User: The target is a cupin type-2 domain-containing protein from Sphingobacteriaceae: MNDKQEVIHGHVIAEILPESGEFPNNPNLPVLVYKGSLFLHPEDEPGKILEIFDRNGWRNGWEGGIQDVHHYHRNTHEVLGVFCGTVDLQLGGPEGICVELGRGDAVVIPAGVAHKNINSSSDFLCAGAYPDGRDYDMNYGKEGDQDTIVAEISGVPIPVNDPLFGNAGPLPEHWR

The starting design is a 63-residue minibinder: GRIIIIINITEKEYKLVRKLQDLLQKERSEKAKTKEYKKAKKKTFKEAKKNKKLRALIDMFDD

Here is the predicted structure of the unmutated complex.
């Protein structure tokens, strides 16, 4: 399998994660990792992070952790912003990539892309949100008809705005 | 509150941003009174002042 892979100058990583084992991932839309893009006063987090997401159309926001099992959403994309501690996040299943995220980092995870907390600090916390406030499903591997799952993932609308930068930035550049 | 959105930074700049974020989070804690915190802040501020993109982050400590 010959997959497109792109690394943007040390602070934004864009990488396509194709189907891998029991995980569909997303062969069309790259994961976007934003290293250090948010610099917030402690009194404003997580509320300020959720406000930034919301003004860019990424809603239904929450605060919490990331599950320590591989999981994905087939019906929505997701943004996560870290405001406390650190996490080692595996993307794309057991054969996928690993990224370290800390305070001020964010990640946009396309529909279908598996993600798992491999290791995190005891104080790790992040904020999450979804385009247009879409509700999400929870999937832990191939749990049904693969063609139906892939079709559903392909049908998730591409958001008009990047969750951090709005009408500019990595999402409109990399998500067509 | 003040938001600073940073793009197009090098790996070295990113490491400095992470240090500034950690220092800011601890600024009002008892750890900010320690010799180790004060030494780290002085070193980090000195390097951040050399970089125009990162100098504005120091202003958040004047809150």
């Amino acid at each position: 399998m010959n997959d497109k892979q792109e690394v943007i100058h040390g602070h934004v990583i864009a990488e396509i994660l194709p189907e891998s084992g029991e995980f569909p991932n997303n062969p069309n839309l790259p994961v976007l990792v934003y290293k250090g893009s948010l610099f917030l006063h402690p009194e404003d987090e997580p509320g300020k992070i959720l406000e930034i997401f919301d003004r860019n159309g990424w809603r239904n926001g929450w605060e919490g952790g990331i599950q320590d099992v591989h999981h994905y959403h087939r019906n929505t994309h997701e943004v996560l912003g870290v405001f406390c501690g650190t996490v080692d996040l595996q993307l794309g299943g057991p054969e996928g990539i690993c990224v370290e995220l800390g305070r001020g980092d964010a990640v946009v995870i396309p529909a279908g892309v598996a993600h798992k907390n491999i290791n995190s600090s005891s104080d790790f916390l992040c904020a999450g949100a979804y385009p247009d406030g879409r509700d999400y499903d929870m999937n832990y591997g191939k749990e049904g008809d693969q063609d139906t799952i892939v079709a559903e993932i392909s049908g998730v609308p591409i958001p008009v705005n990047d969750p951090l930068f709005g009408n500019a930035g990595p999402l409109p550049e990399h998500w067509r | 509150g003040r938001i600073i959105i940073i793009i197009n930074i090098t790996e070295k700049e990113y490491k400095l941003v992470r240090k500034l974020q950690d220092l800011l989070q601890k600024e009002r804690s008892e750890k900010a009174k320690t010799k180790e915190y004060k030494k780290a802040k002085k070193k980090t501020f000195k390097e951040a002042k050399k970089n125009k993109k990162l100098r504005a982050l120091i202003d958040m400590f004047d809150d």

Where does it sit?

Advisor: Its first helix lies along the target's Lys35 to Glu43 stretch and also reaches Glu100, Arg103 and Asp105. Its third helix touches the target's Phe39 to His41, and an early loop meets the target's His11. Every structure here, and every gain, loss or tie, is computed rather than measured.

User: With this as the working design, should I expect replacing the binder's Arg18 with Met to boost binding?

Advisor: No, expect a decline. Arg18, in the first helix, forms salt bridges with the target's Glu100 and Asp105, despite the like charge of nearby Lys35. Neutral Met only grazes the target's Gly36 and Arg103, so losing the charge pairing probably explains the drop.

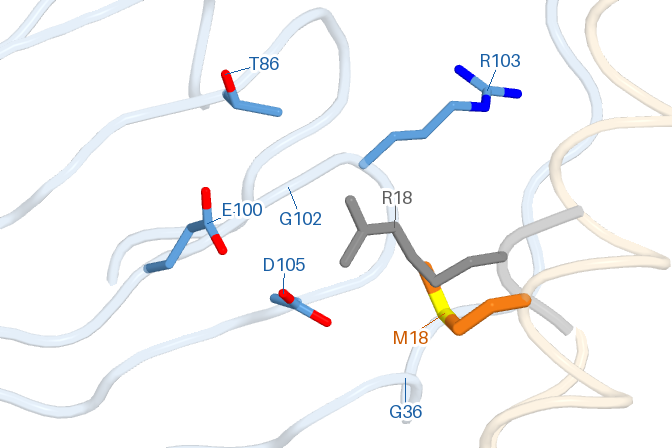
Arg18 to Met near the target's Glu100 and Asp105, with the old side chain gray, the new one orange and target residues blue. Here and below, any dashes link polar atoms that lie close in one sampled model; the text follows the consensus of the predictions, so the two can differ.

User: Is the binder worse after Ile7 to Asp, Tyr14 to Lys and Leu20 to Tyr?

Advisor: Yes, it is predicted to bind far worse. Ile7 normally rests on the target's His11, Tyr14 on its Lys35, Gly36 and Asp105, and Leu20 on its Phe39. The variant has no reliable placement, and the blame cannot be divided among the replacements.

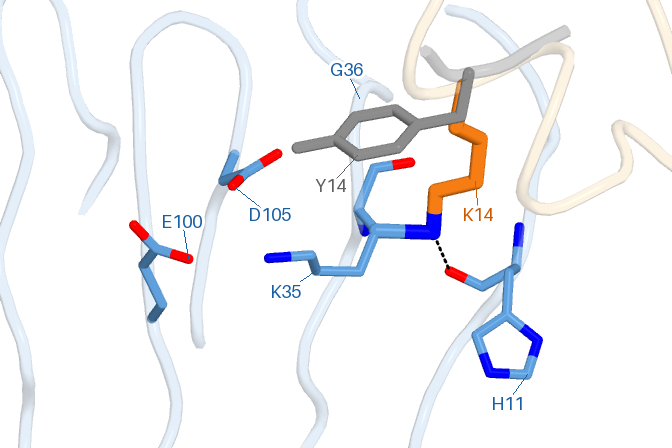
Tyr14 to Lys, with the target's Lys35, Gly36 and Asp105.

User: Describe how Leu20 to Lys alone binds compared with the working design.

Advisor: Much more weakly, by prediction. Leu20 gives the first helix a nonpolar contact with the target's Phe39. No dependable pose emerges with Lys, plausibly because a charge is costly to bury beside that ring.

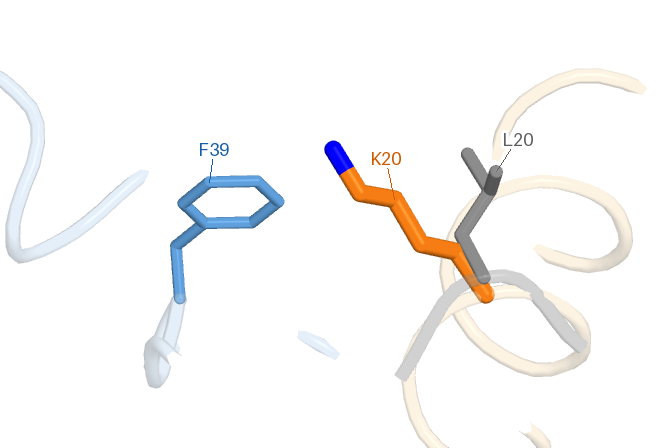
Leu20 to Lys, with the target's Phe39.

User: Claim: the Gln21 to Ile variant and the working design bind about equally. True or false?

Advisor: False; the variant is predicted to bind far worse. Gln21, in the first helix, lies against the target's Phe39 and hydrogen-bonds to its Arg103 and Leu38 backbone. An Ile side chain cannot make such bonds, which may be why the pose becomes uncertain.

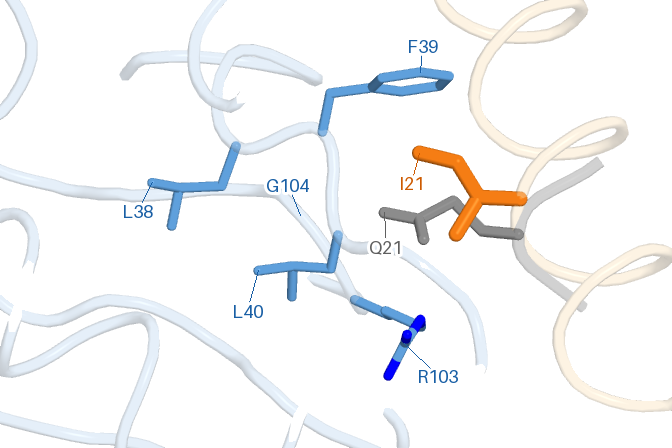
Gln21 to Ile, with the target's Leu38, Phe39 and Arg103.

User: Would swapping in Gly1 to Ala, Ile6 to Leu and Leu20 to Ile improve our hit?

Advisor: No, it is a lateral change in the predictions. Positions 1 and 6 have no stable target contacts beforehand. Now Ala1 makes a backbone hydrogen bond to the target's Asp3 and Leu6 brushes its His9, while Ile20 keeps only a light touch on Phe39. The pose shifts, gaining bonds to the target's Gln5 and Gly10 but losing those to His11 and Leu38. These may cancel out, and the starting design stays.

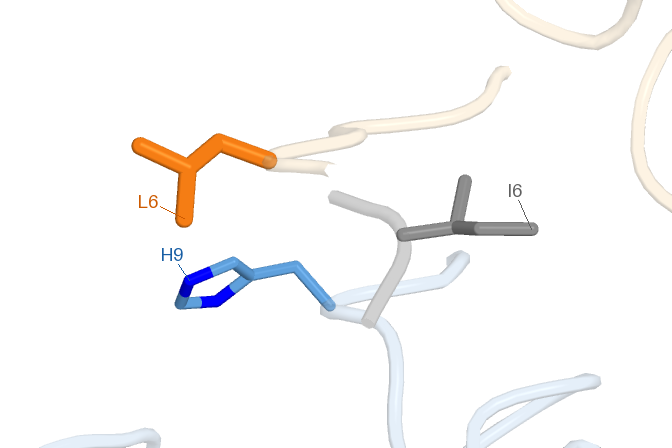
Ile6 to Leu near the target's His9, with the old binder laid onto the new pose.

User: Should I expect Arg2 to Val, Leu20 to Lys and Leu57 to Gln to boost binding?

Advisor: No, expect a steep decline. Arg2 has no lasting target contact, but Leu20 and the third helix's Leu57 both cover the target's Phe39. No trustworthy pose remains. Lys20 is already damaging alone, so this says little about the other replacements.

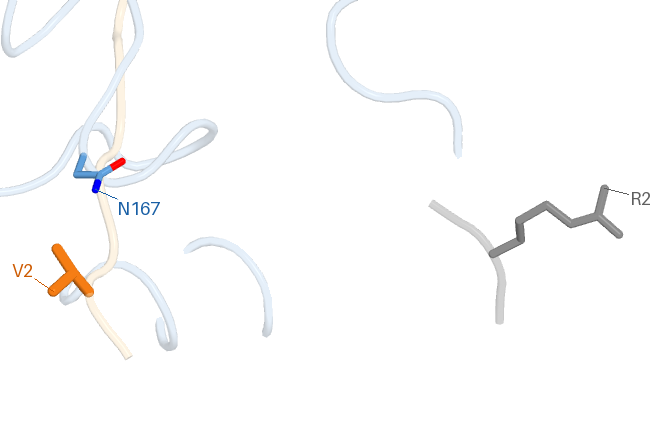
Arg2 to Val near the target's Asn167, with the variant laid onto the earlier pose.

User: Is the binder worse after Ile4 to Tyr, Gln21 to Phe and Leu24 to His?

Advisor: Yes, far worse in the model, with no settled pose. The strand residue Ile4 has no regular target contact to lose. However, Phe21 gives up the hydrogen-bonding amide, and His24 is more polar than the Leu that rests on the target's Phe39 and His41. Any of the replacements could contribute.

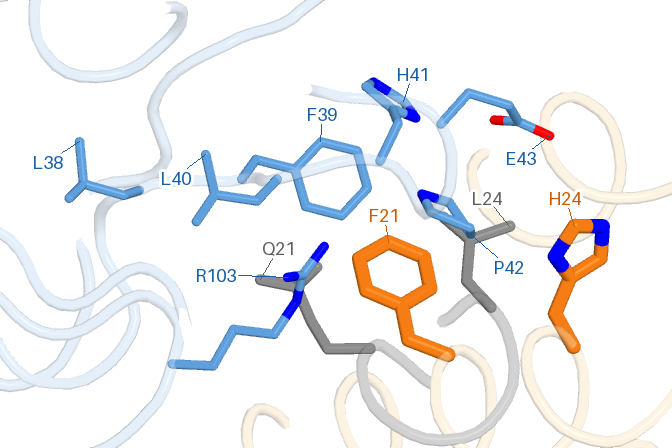
Gln21 to Phe and Leu24 to His, with the target's Phe39, His41 and Arg103.

User: How does Tyr14 to Glu bind compared with the working design?

Advisor: It is expected to bind much more weakly. Tyr14, in the first helix, lies over the target's Lys35 and Gly36 and hydrogen-bonds to its Asp105. Glu cannot be placed reliably; it lacks the broad ring and may be repelled by Asp105.

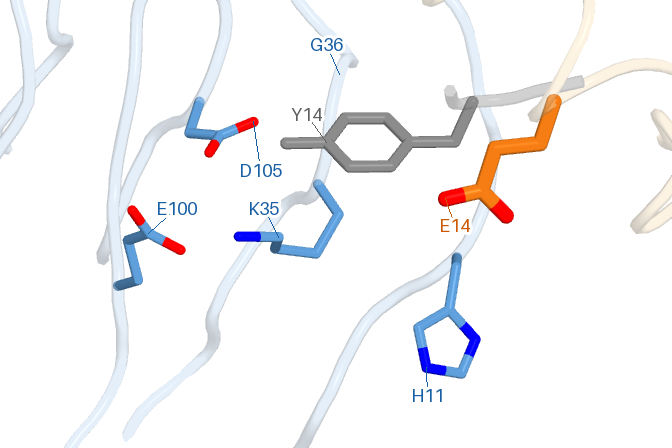
Tyr14 to Glu, with the target's Lys35, Gly36 and Asp105.

User: Claim: Leu57 to Lys leaves binding about equal. True or false?

Advisor: False; predicted binding is far worse. Leu57 meets the target's Phe39 from the third helix, and with Lys no clear pose is found. As at position 20, a charge seems ill suited to this nonpolar patch, though it could also disturb the binder's own packing.

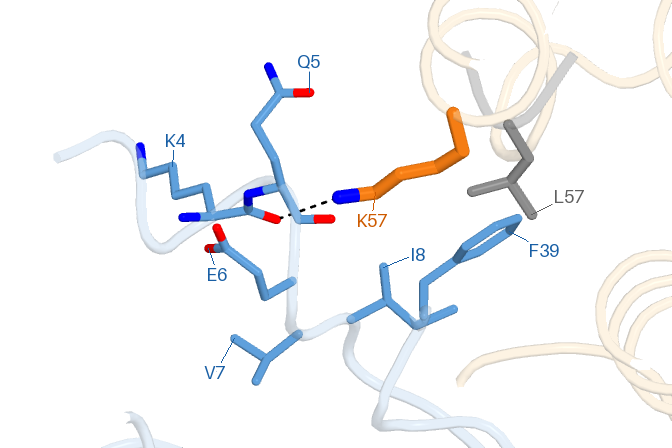
Leu57 to Lys, with the target's Ile8 and Phe39.

User: Would swapping Tyr14 for Met improve our hit?

Advisor: No, it is a predicted setback, though milder than with Glu. The pose is again uncertain. Met avoids a negative charge, but has neither Tyr's flat ring for the target's Lys35 and Gly36 nor its hydroxyl for Asp105, suggesting that nonpolar bulk is not enough here.

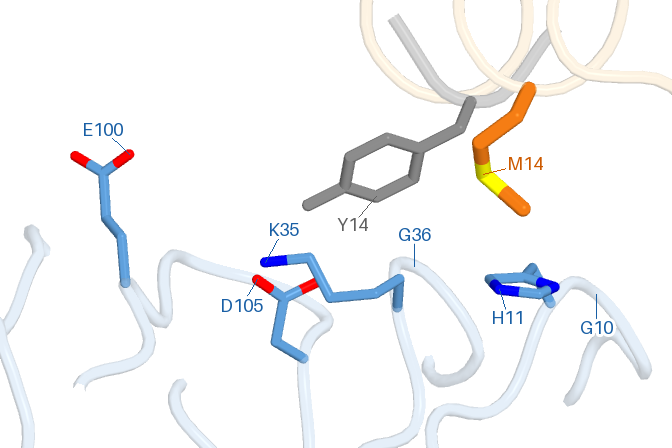
Tyr14 to Met, with the target's Lys35, Gly36 and Asp105.

User: Should I expect Ile9 to Arg, Arg18 to His and Gln21 to Lys to boost binding?

Advisor: No, expect a large decline, with no convincing pose. Arg9 replaces a nonpolar loop residue on the target's His11. His18 is shorter than Arg and mostly neutral, a poorer partner for the target's Glu100 and Asp105, while Lys21 would bring positive charge toward its Arg103. These possible causes cannot be separated.

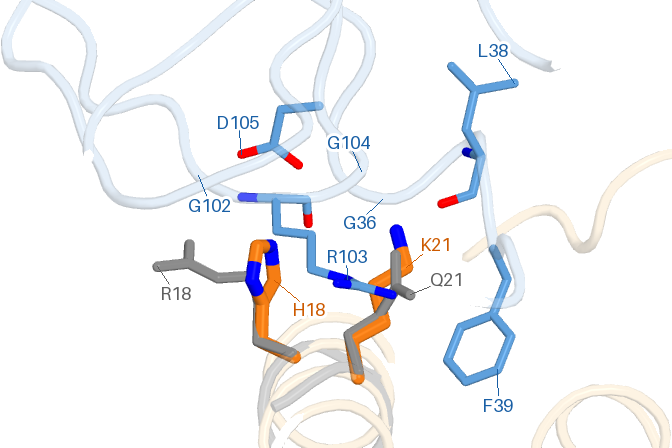
Arg18 to His and Gln21 to Lys near the target's Arg103 and Asp105, with the variant laid onto the earlier pose.

User: Is the binder worse after Ile4 to Phe, Ile9 to Tyr and Gln21 to Phe?

Advisor: Yes, it is computed to bind far worse, and its placement is unresolved. Rings replace the noncontacting Ile4, the Ile9 beside the target's His11, and the Gln21 bonded to its Leu38 and Arg103. The result fits a need for hydrogen bonding at 21, without isolating it.

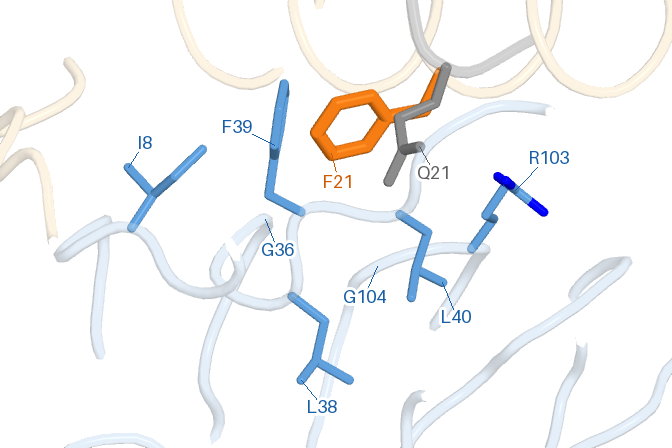
Gln21 to Phe, with the target's Leu38, Phe39 and Arg103.

User: Describe how a variant with Ile7 to Pro, Gln21 to Asn and Leu24 to Met compares with the working design.

Advisor: It is predicted to bind more tightly and becomes the working design. Asn21 keeps an amide on a shorter arm, retaining the bond to the target's Leu38 backbone and engaging Arg103 more closely. Flexible Met24 keeps the target's Phe39 and His41 and adds Pro42. Pro7 gives up Ile's contact with the target's His11; Ile9's bond to His11 and Val17's packing on Phe39 also go. The helix contacts may outweigh those losses, but the credit belongs to the set.

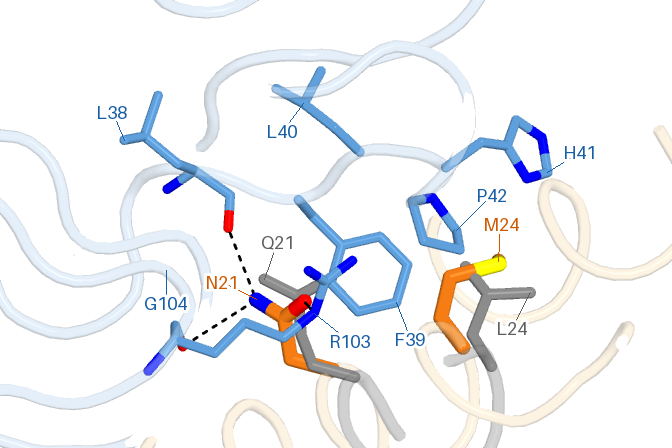
Gln21 to Asn and Leu24 to Met, with the target's Leu38, Phe39, His41, Pro42 and Arg103.

User: Claim: adding Ile9 to Pro, Val17 to Ile and Glu27 to Lys leaves binding about equal. True or false?

Advisor: False; the variant is predicted to bind better, so these are carried forward too. Pro9 trades packing on the target's Gly10 and His11 for a backbone hydrogen bond to His11. Ile17 keeps Val's contact with the target's Gly36 but not Ile8. Lys27 reaches the target's His41 and Pro42, where Glu had no persistent contact. The pose also shifts: the binder's Arg2 pairs backbones with the target's His41, and the binder's Ile3 settles against the target's Leu40 and Lys48. That rearrangement may matter as much as any single side chain.

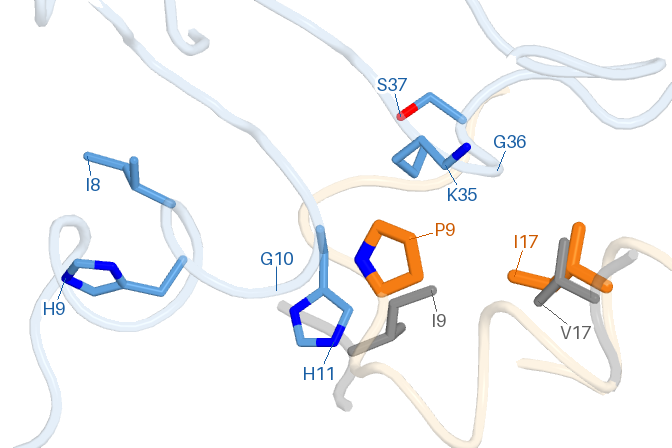
Ile9 to Pro and Val17 to Ile, with the target's Gly10, His11 and Gly36.

User: Would swapping Gln25 for Lys improve our hit?

Advisor: Yes, an improvement is predicted, and Lys25 joins the working design. Gln25, in the first helix, simply leans on the target's Arg103. Lys keeps that contact and adds a salt bridge to the target's Glu45, which apparently outweighs the like charge of Arg103. The binder's Pro9 also gains contact with the target's Gly36.

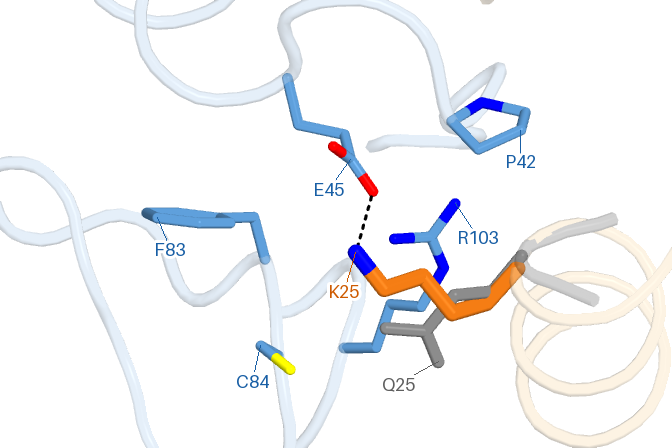
Gln25 to Lys, with the target's Glu45 and Arg103.

User: Should I expect Arg2 to Thr, Ile17 to Leu and Arg18 to Tyr to boost binding?

Advisor: No, expect a sharp decline, with no credible pose. Arg2 bonds to the target's His41 through its backbone, which Thr could in principle do too, and Leu17 reshapes the contact with the target's Gly36. Tyr18 forfeits the salt bridges to the target's Glu100 and Asp105, making it a reasonable suspect given the Met18 result, though it is not tested alone.

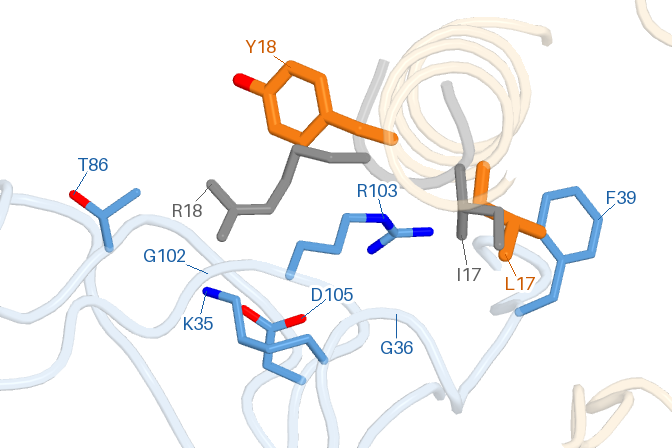
Arg18 to Tyr and Ile17 to Leu, with the target's Gly36, Gly102 and Asp105.

User: Which design is best overall?

Advisor: The one carrying Pro7, Pro9, Ile17, Asn21, Met24, Lys25 and Lys27, which is predicted to bind far better than the start and has a confidently modelled interface: GRIIIIPNPTEKEYKLIRKLNDLMKKKRSEKAKTKEYKKAKKKTFKEAKKNKKLRALIDMFDD

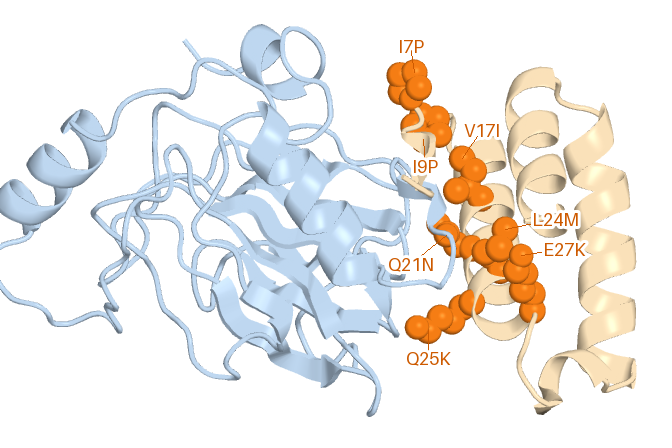
The final complex, with the target pale blue, the binder pale orange and side chains that differ from the start as orange spheres.

User: What does this target want from a binder?

Advisor: The predictions favor nonpolar cover for the target's Phe39, supplied by the binder's Leu20, Met24, Leu57, Met60 and Phe61. They favor an amide at binder position 21, where Asn bonds to the target's Leu38 and Leu40 backbone. Positive charges suit the acidic spots: the binder's Arg18 for the target's Glu100 and Asp105, and its Lys25 for Glu45. Tyr is preferred at binder position 14, beside the target's Lys35.

In the best model, binder residues 2, 4 and 6 also pair backbones with the target's His41, Phe39 and Ser37, while the binder's Ile3 and Ile5 fill a largely nonpolar patch around the target's Ile52, although no replacement tests this in isolation.

The predictions argue against Lys at binder positions 20 or 57, nonpolar side chains at 21, Glu or Met at 14, and giving up the charge at 18.